Q: The target is a beta-lactamase-inhibitor-like, PepSY-like domain-containing protein from Chitinophagaceae, possibly just one domain of it: MELKPTYGIGDFKFGMKAADVIAKLGKPDKMYEDEEDENELIYQYNKSKLKFTFYQDHDGKLGYITCSNPTLTYQGKSVIQAPVEVVINEVFGNIQDWQEEDYNSFTTYISEKQWLVINAEYDEVTDIELGVPVKNDEEYDWR

The starting binder is a nanobody, numbered sequentially rather than by an antibody scheme: DVQLVESGGGLVQPGGSLRLSCAASESILSILRLAWYRQGPGEQRELVAVITLGNKRKYADSVKGRFTISRDNAKNMVYLLMSNLRPEDTAVYYCNRGKDGPWGQGTQVTVSS

Modelled complex:
Amino acid sequence: MELKPTYGIGDFKFGMKAADVIAKLGKPDKMYEDEEDENELIYQYNKSKLKFTFYQDHDGKLGYITCSNPTLTYQGKSVIQAPVEVVINEVFGNIQDWQEEDYNSFTTYISEKQWLVINAEYDEVTDIELGVPVKNDEEYDWR
Amino acid sequence: DVQLVESGGGLVQPGGSLRLSCAASESILSILRLAWYRQGPGEQRELVAVITLGNKRKYADSVKGRFTISRDNAKNMVYLLMSNLRPEDTAVYYCNRGKDGPWGQGTQVTVSS
Repeated sequence: MELKPTYGIGDFKFGMKAADVIAKLGKPDKMYEDEEDENELIYQYNKSKLKFTFYQDHDGKLGYITCSNPTLTYQGKSVIQAPVEVVINEVFGNIQDWQEEDYNSFTTYISEKQWLVINAEYDEVTDIELGVPVKNDEEYDWR
Repeated sequence: DVQLVESGGGLVQPGGSLRLSCAASESILSILRLAWYRQGPGEQRELVAVITLGNKRKYADSVKGRFTISRDNAKNMVYLLMSNLRPEDTAVYYCNRGKDGPWGQGTQVTVSS
């Protein structure tokens, strides 16, 4: 399952509808709306370790994906459960705009250009988050 | 540049609750991570809570279980719900996208009997 910054993860592309995800993975283990923003519909899949956010005010389009599945790859290399220093410097060595914040055993690396968040605990990547790009700070860039 | 303005601070008794608000001057859709920080008297500014655009939340150990960060992207708002407040939570609270500023004025929270 390949991470494709700005486009999606594996077979899950930004702009897909919830029905398209169900056709591939079946019924989610959890389905709920965000407590603060009712426009965000969340589907959670425990086996595949994926969470999908659909933007209901944007025609129900898939706009955000969280993944903690160890089968995730970037350019054929493992990301989840790998040492974060290897992931940042070698796997994502082509990314130069990391913003790092370290807080005890928790670290977050953010690339605004790639719309990518890497979360690590105890120097090991625990999950990634990927968002659909926003153009002009106002509109989702559905590709 | 987006401007973040904190509000909702005040004087509260130990064990009390407050909800802090952070209003953005522009859309926060392009901001993958937002956080609350605090600075107590004579102390350095410290991270309190983080929220990502995907609603992943992390907390400082000193506030875990008592504080809740949330964001409403449609309203360009970030919130910090503080409960079971203690005197050591007394600080100026800041909302920011990163640790390097620029910093707003913050909102004062004072926990005292």

What is the site like?

A: It is a stretch of strands and loops where acidic residues mix with hydrophobic ones. The binder's CDR1 lays Leu29 and Leu32 against target Ile110, Trp115, Val117, Val134 and Tyr140, while CDR2 meets target Tyr64, Phe106 and Glu129. Binder Arg33, Lys56, Lys58 and Arg97 form salt bridges with target Glu101, Asp127, Glu121 and Glu112, respectively. All structures and binding outcomes here are computed predictions, not measurements.

Q: Each step modifies the parent, the best design so far. What does G54K in CDR2 do?

A: The modelled interaction gets far weaker. Binder Gly54 lies in light contact with target Lys51, Tyr64 and Glu129, and with lysine there the nanobody cannot be placed reliably. That leaves no new contacts to interpret, though a long side chain may simply not fit.

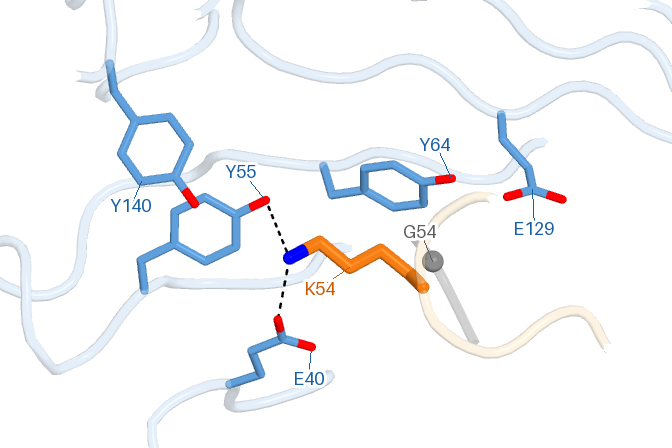
G54K is shown with the old residue in gray, the new one in orange, and target Glu40, Tyr55, Tyr64, Glu129 and Tyr140 in blue. Throughout, dashed lines are the polar contacts of just the one model drawn; some don't hold up in repeat predictions, and the text doesn't count them.

Q: And L53Y, next door?

A: Predicted binding is about the same. The leucine rests against target Tyr64, and tyrosine keeps that contact while reaching target Gly131, Val134 and Tyr140. Covering more surface here is apparently not enough, and the substitution is set aside.

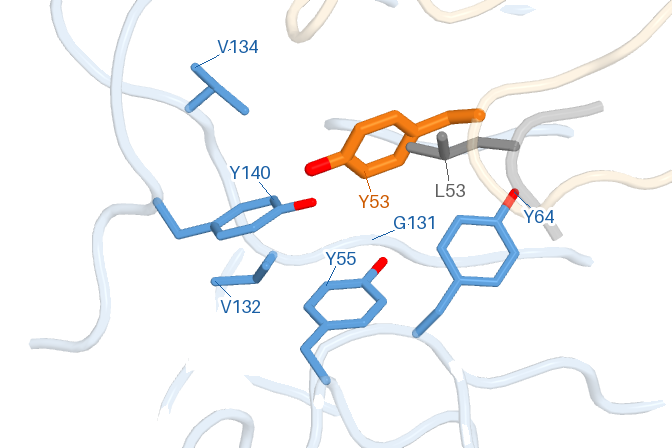
L53Y is shown with target Tyr55, Tyr64, Gly131, Val134 and Tyr140.

Q: What about S27D in CDR1?

A: It is predicted to be harmless, without helping. Serine grazes target Asp137, and aspartate grazes target Glu138 instead. The position is probably too peripheral for the added charge to matter.

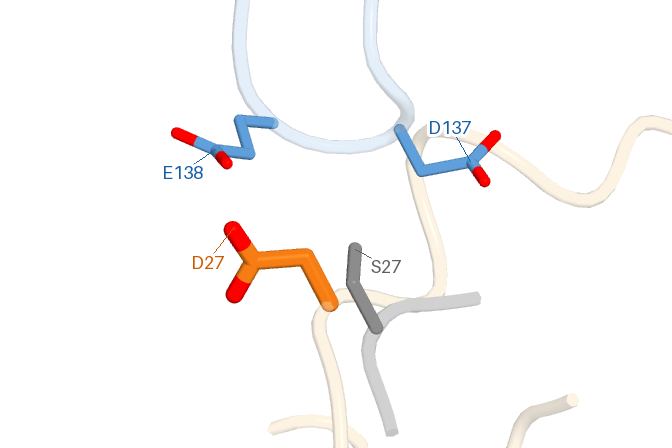
S27D appears beside target Asp137 and Glu138.

Q: How does R97H in CDR3 fare?

A: It is level with the parent by the score. The salt bridge to target Glu112 gives way to a faint contact with target Gln99. Elsewhere, binder Lys58 gains a salt bridge to target Glu129 and binder Asp61 a hydrogen bond to target Ser105, so the loss may be either minor or compensated.

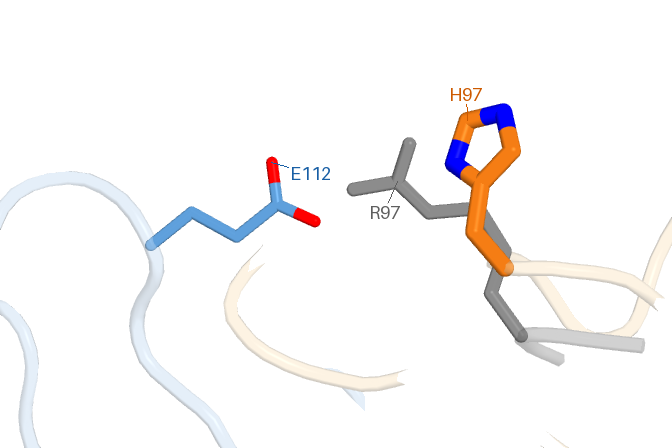
R97H is drawn with target Glu112.

Q: What happens with L53E?

A: The modelled interaction hardly changes. Glutamate replaces the packing against target Tyr64 with a backbone hydrogen bond, and also hydrogen-bonds to target Tyr140. Other contacts shift, with binder Ser30 losing its bond to target Asp137, so gains and losses may cancel.

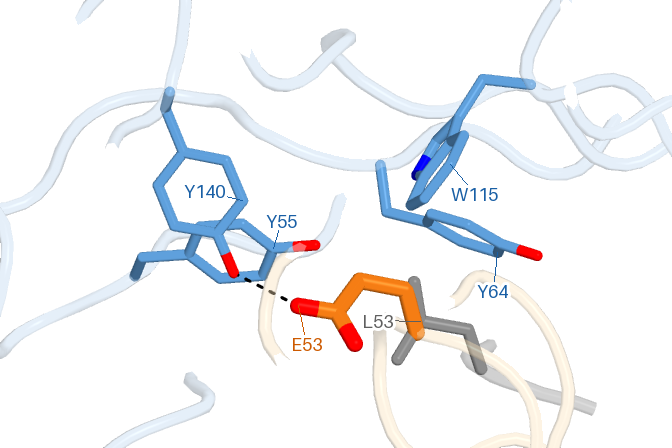
L53E is shown among target Tyr55, Tyr64, Trp115 and Tyr140.

Q: And K58Y in CDR2?

A: This step is predicted to be neutral, so the starting design is still the parent. Both side chains lie against target Phe106, but tyrosine trades the salt bridge with target Glu121 for a hydrogen bond to target Asn119. Binder Tyr37 also loses its bond to target Glu101. The exchange looks roughly even.

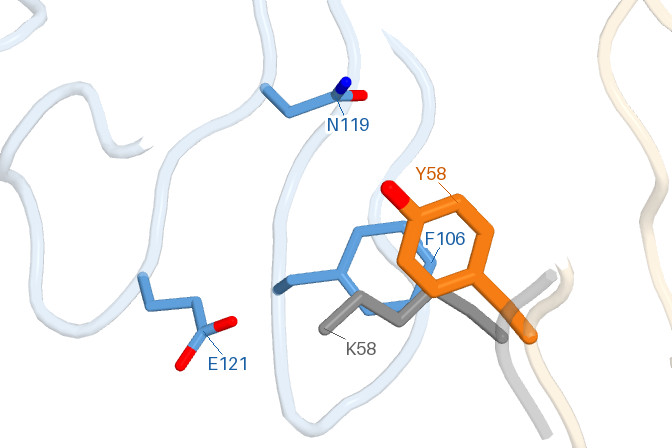
K58Y appears with target Phe106, Asn119 and Glu121.

Q: What does K56R do in the same loop?

A: It is predicted to improve binding and is carried forward. Arginine keeps lysine's salt bridge to target Asp127 and its packing against target Glu129, though not against target Asn119. Nearby, binder Thr52 gains a hydrogen bond to target Tyr64. The broad guanidinium group may suit this acidic patch better, but the contacts do not clearly explain the gain.

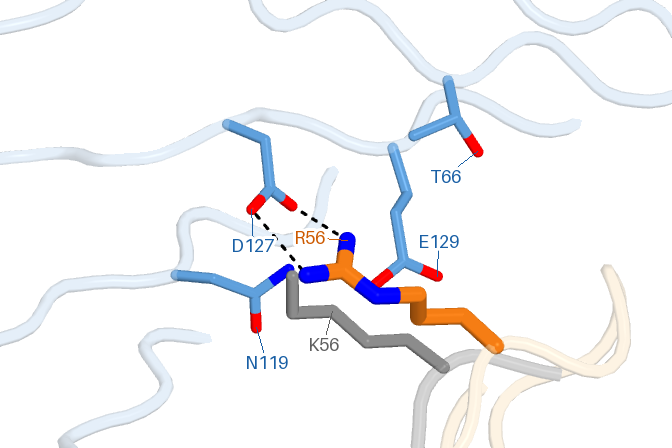
K56R is drawn with target Thr66, Asn119, Asp127 and Glu129.

Q: On that parent, what comes of S30R in CDR1?

A: The design is less likely to bind, by the model, so serine stays. Serine hydrogen-bonds to target Asp137 and sits against target Val134. Arginine makes a salt bridge with that aspartate but loses the valine contact, suggesting that a new charge pair need not repay the loss of a close fit.

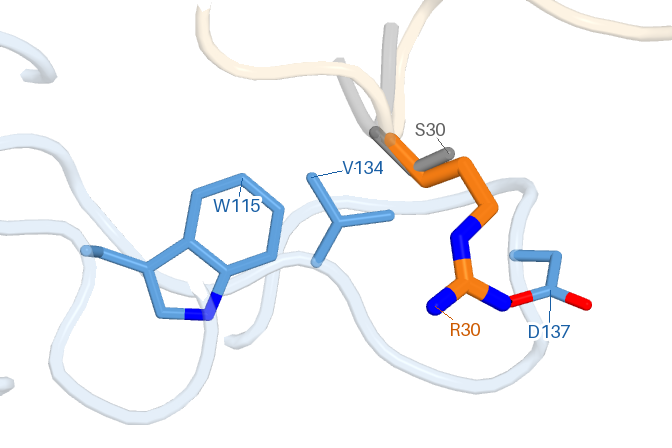
S30R is shown with target Trp115, Val134 and Asp137.

Q: What about G98Y in CDR3?

A: By the score it ties with the parent, and it is not kept. Glycine only brushes target Glu101, whereas tyrosine leans on target Gln99 and hydrogen-bonds to target Glu112. There seems to be room for a ring, but little reward.

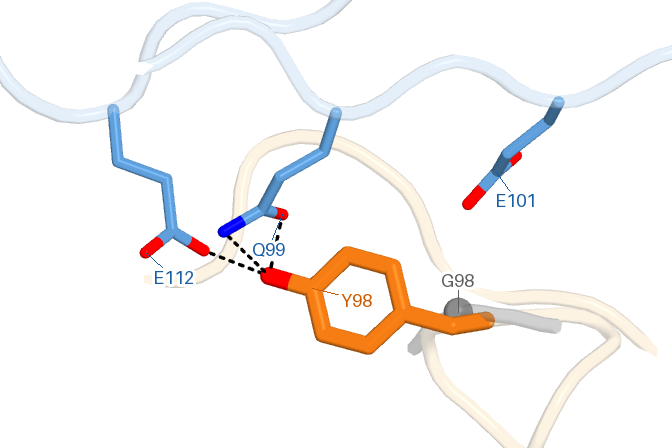
G98Y appears near target Gln99, Glu101 and Glu112.

Q: How does L29A in CDR1 turn out?

A: It is predicted to impair binding. Leucine nestles against target Val134 and Tyr140, which alanine scarcely reaches, and binder Thr52 loses its bond to target Tyr64. The larger side chain probably matters because it shields this hydrophobic patch from water. Leucine is retained.

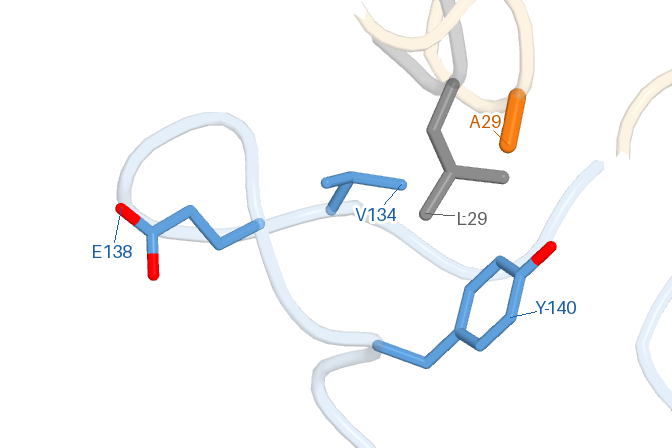
L29A is drawn with target Val134, Glu138 and Tyr140.

Q: And Y59D in CDR2?

A: Modelled binding holds steady, and the parent stands. Tyrosine makes only glancing contact with target Phe106, and aspartate has no consistent partner. Binder Arg57 loses a salt bridge to target Asp34 while binder Lys58 gains one to target Glu121, but position 59 itself seems to contribute little.

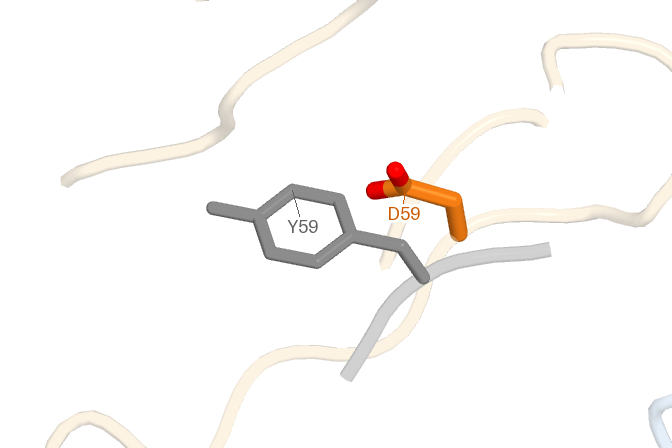
Y59D is shown with no target residue close enough to draw.

Q: What does G54D do?

A: It is inferior by the score and is dropped. Where glycine made only light contacts, aspartate presses on target Tyr64 and brings its negative charge near target Glu129. Binder Thr52 loses its hydrogen bonds to both. Repulsion may contribute, but since lysine is also predicted to be harmful here, lack of room is the likelier common cause.

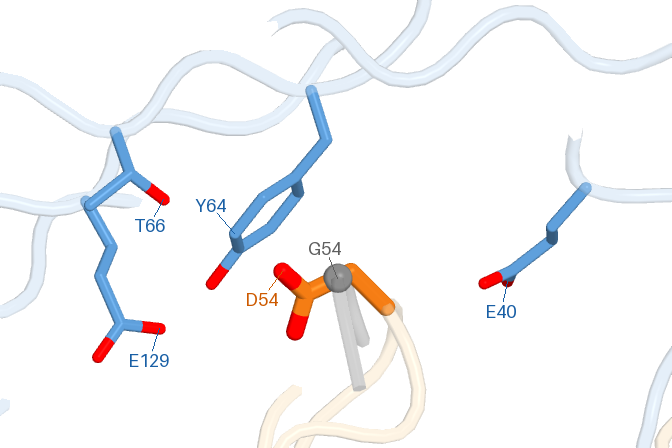
G54D appears among target Glu40, Tyr64, Thr66 and Glu129.

Q: What about L53R?

A: The modelled interaction gets much stronger, making L53R+K56R the parent. Leucine was lying against target Tyr64 and Trp115. Arginine forms a salt bridge with target Glu40, hydrogen-bonds to target Tyr55 and Tyr140, and packs along target Tyr55 and Tyr64. Elsewhere, binder Ser30 gains contact with target Trp115 and binder Arg33 bonds to target Thr108, while binder Asn55 gives up its bond to target Glu40.

Arginine plausibly suits this spot because its long stem can lie against aromatic rings while its positive tip reaches an acid. Neither tyrosine nor glutamate offers that combination.

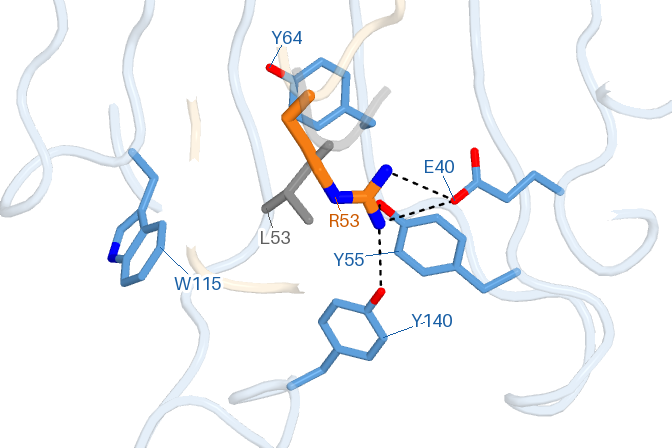
L53R is shown with target Glu40, Tyr55, Tyr64, Trp115 and Tyr140.

Q: How does G98Y behave on this parent?

A: Again there is no real change in predicted binding. Tyrosine swaps glycine's slight contact with target Glu101 for packing against target Gln99 and a hydrogen bond to target Glu112. Binder Lys99 loses a backbone bond to target Glu101, which binder Tyr37 now touches. Glycine stays.

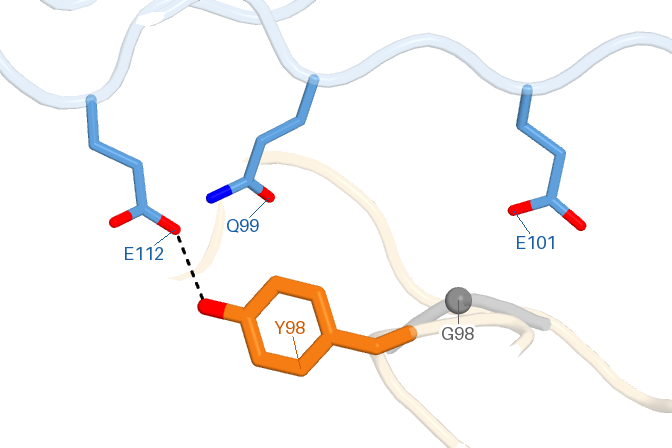
G98Y is drawn beside target Gln99, Glu101 and Glu112.

Q: And K58Y on this parent?

A: Here it is predicted to be helpful, and it joins the parent. As before, the salt bridge to target Glu121 goes and the contact with target Phe106 remains. This time, though, tyrosine also lies against target Tyr103 and hydrogen-bonds to its backbone. The arginines now at binder positions 53 and 56 may seat the loop differently, which would explain why a previously neutral substitution pays off.

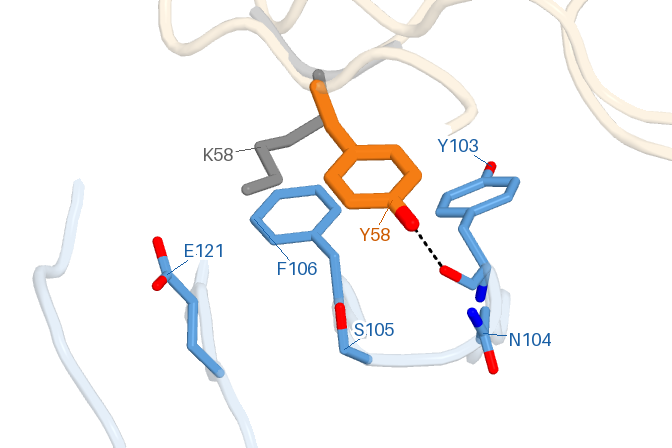
K58Y appears with target Tyr103, Asn104, Ser105, Phe106 and Glu121.

Q: With that in place, what does G98Y do?

A: The design is about as likely to bind as its parent, by the model, and is not adopted. Tyrosine again reaches target Gln99 and Glu112, where glycine only skims target Glu101. Even contacts that recur in different backgrounds need not add predicted affinity.

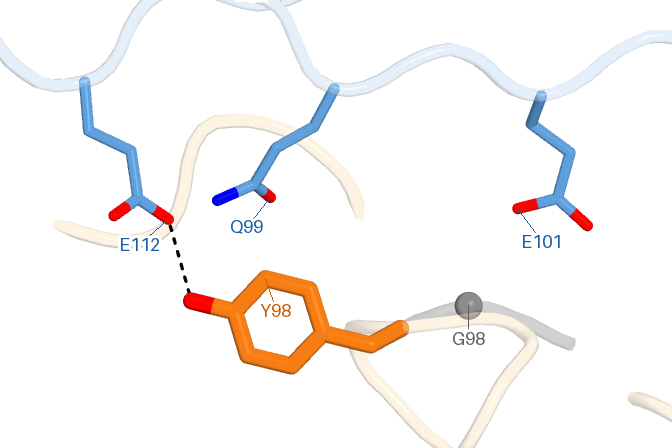
G98Y is shown alongside target Gln99, Glu101 and Glu112.

Q: What about S30R in this background?

A: It is now predicted to be harmless, though no better, so serine remains. Arginine turns the hydrogen bond with target Asp137 into a salt bridge while preserving contact with target Trp115 and Val134. Keeping the valine contact may be why the earlier penalty disappears.

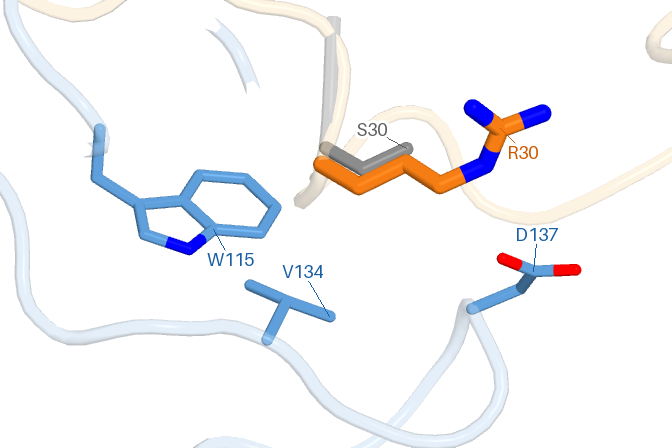
S30R is drawn near target Trp115, Val134 and Asp137.

Q: And the reversal, R53L?

A: It is predicted to impair binding severely. Leucine still touches target Tyr64, but the salt bridge to target Glu40 and the hydrogen bonds to target Tyr55 and Tyr140 vanish. Binder Arg56 and Arg57 gain salt bridges to target Glu129 and Asp34, apparently without making up the loss. This supports a central role for binder Arg53, which is kept.

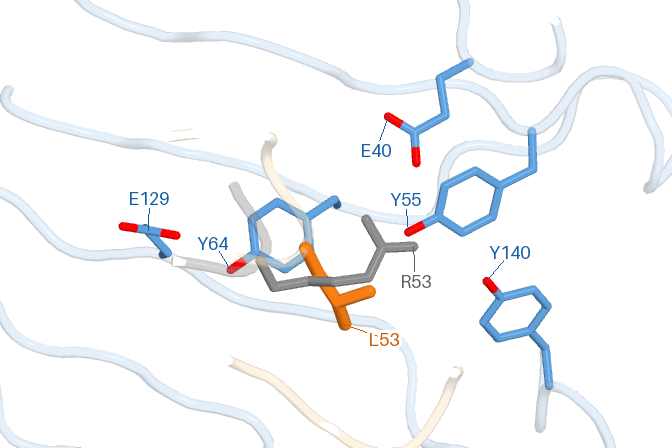
R53L appears among target Glu40, Tyr55, Tyr64, Glu129 and Tyr140.

Q: Which design comes out best overall?

A: It is L53R+K56R+K58Y, far superior to the start by the score and with a confidently predicted interface: DVQLVESGGGLVQPGGSLRLSCAASESILSILRLAWYRQGPGEQRELVAVITRGNRRYYADSVKGRFTISRDNAKNMVYLLMSNLRPEDTAVYYCNRGKDGPWGQGTQVTVSS

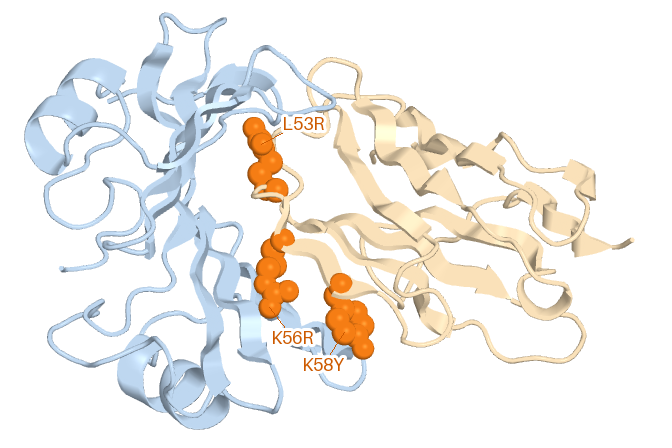
The whole final complex is shown with the target in pale blue, the binder in pale orange and the L53R+K56R+K58Y side chains as orange spheres.

Q: So what does this target want from a binder?

A: The predictions favor a CDR2 that serves both acidic and aromatic residues. Above all, that means arginine at binder position 53, reaching target Glu40 among Tyr55, Tyr64 and Tyr140. They also favor arginine at 56, which in the final model pairs with target Glu121 and Asp127. With those in place, tyrosine is preferred at 58, against target Tyr103 and Phe106. Binder position 54 is best left as glycine, whose backbone ends up bonded to target Lys51 and Glu129, and position 29 as a hydrophobic residue large enough to reach target Tyr140. Binder Leu32, Arg33 and Thr52 also sit in the interface, though no substitution tests them.

The predictions argue against lysine or aspartate at binder position 54 and against shrinking Leu29. Arginine at 30 is neutral at best, and the substitutions tried at 27, 59, 97 and 98 make little difference. Even on this acidic surface, positive charge appears to help only where the side chain also fits its surroundings.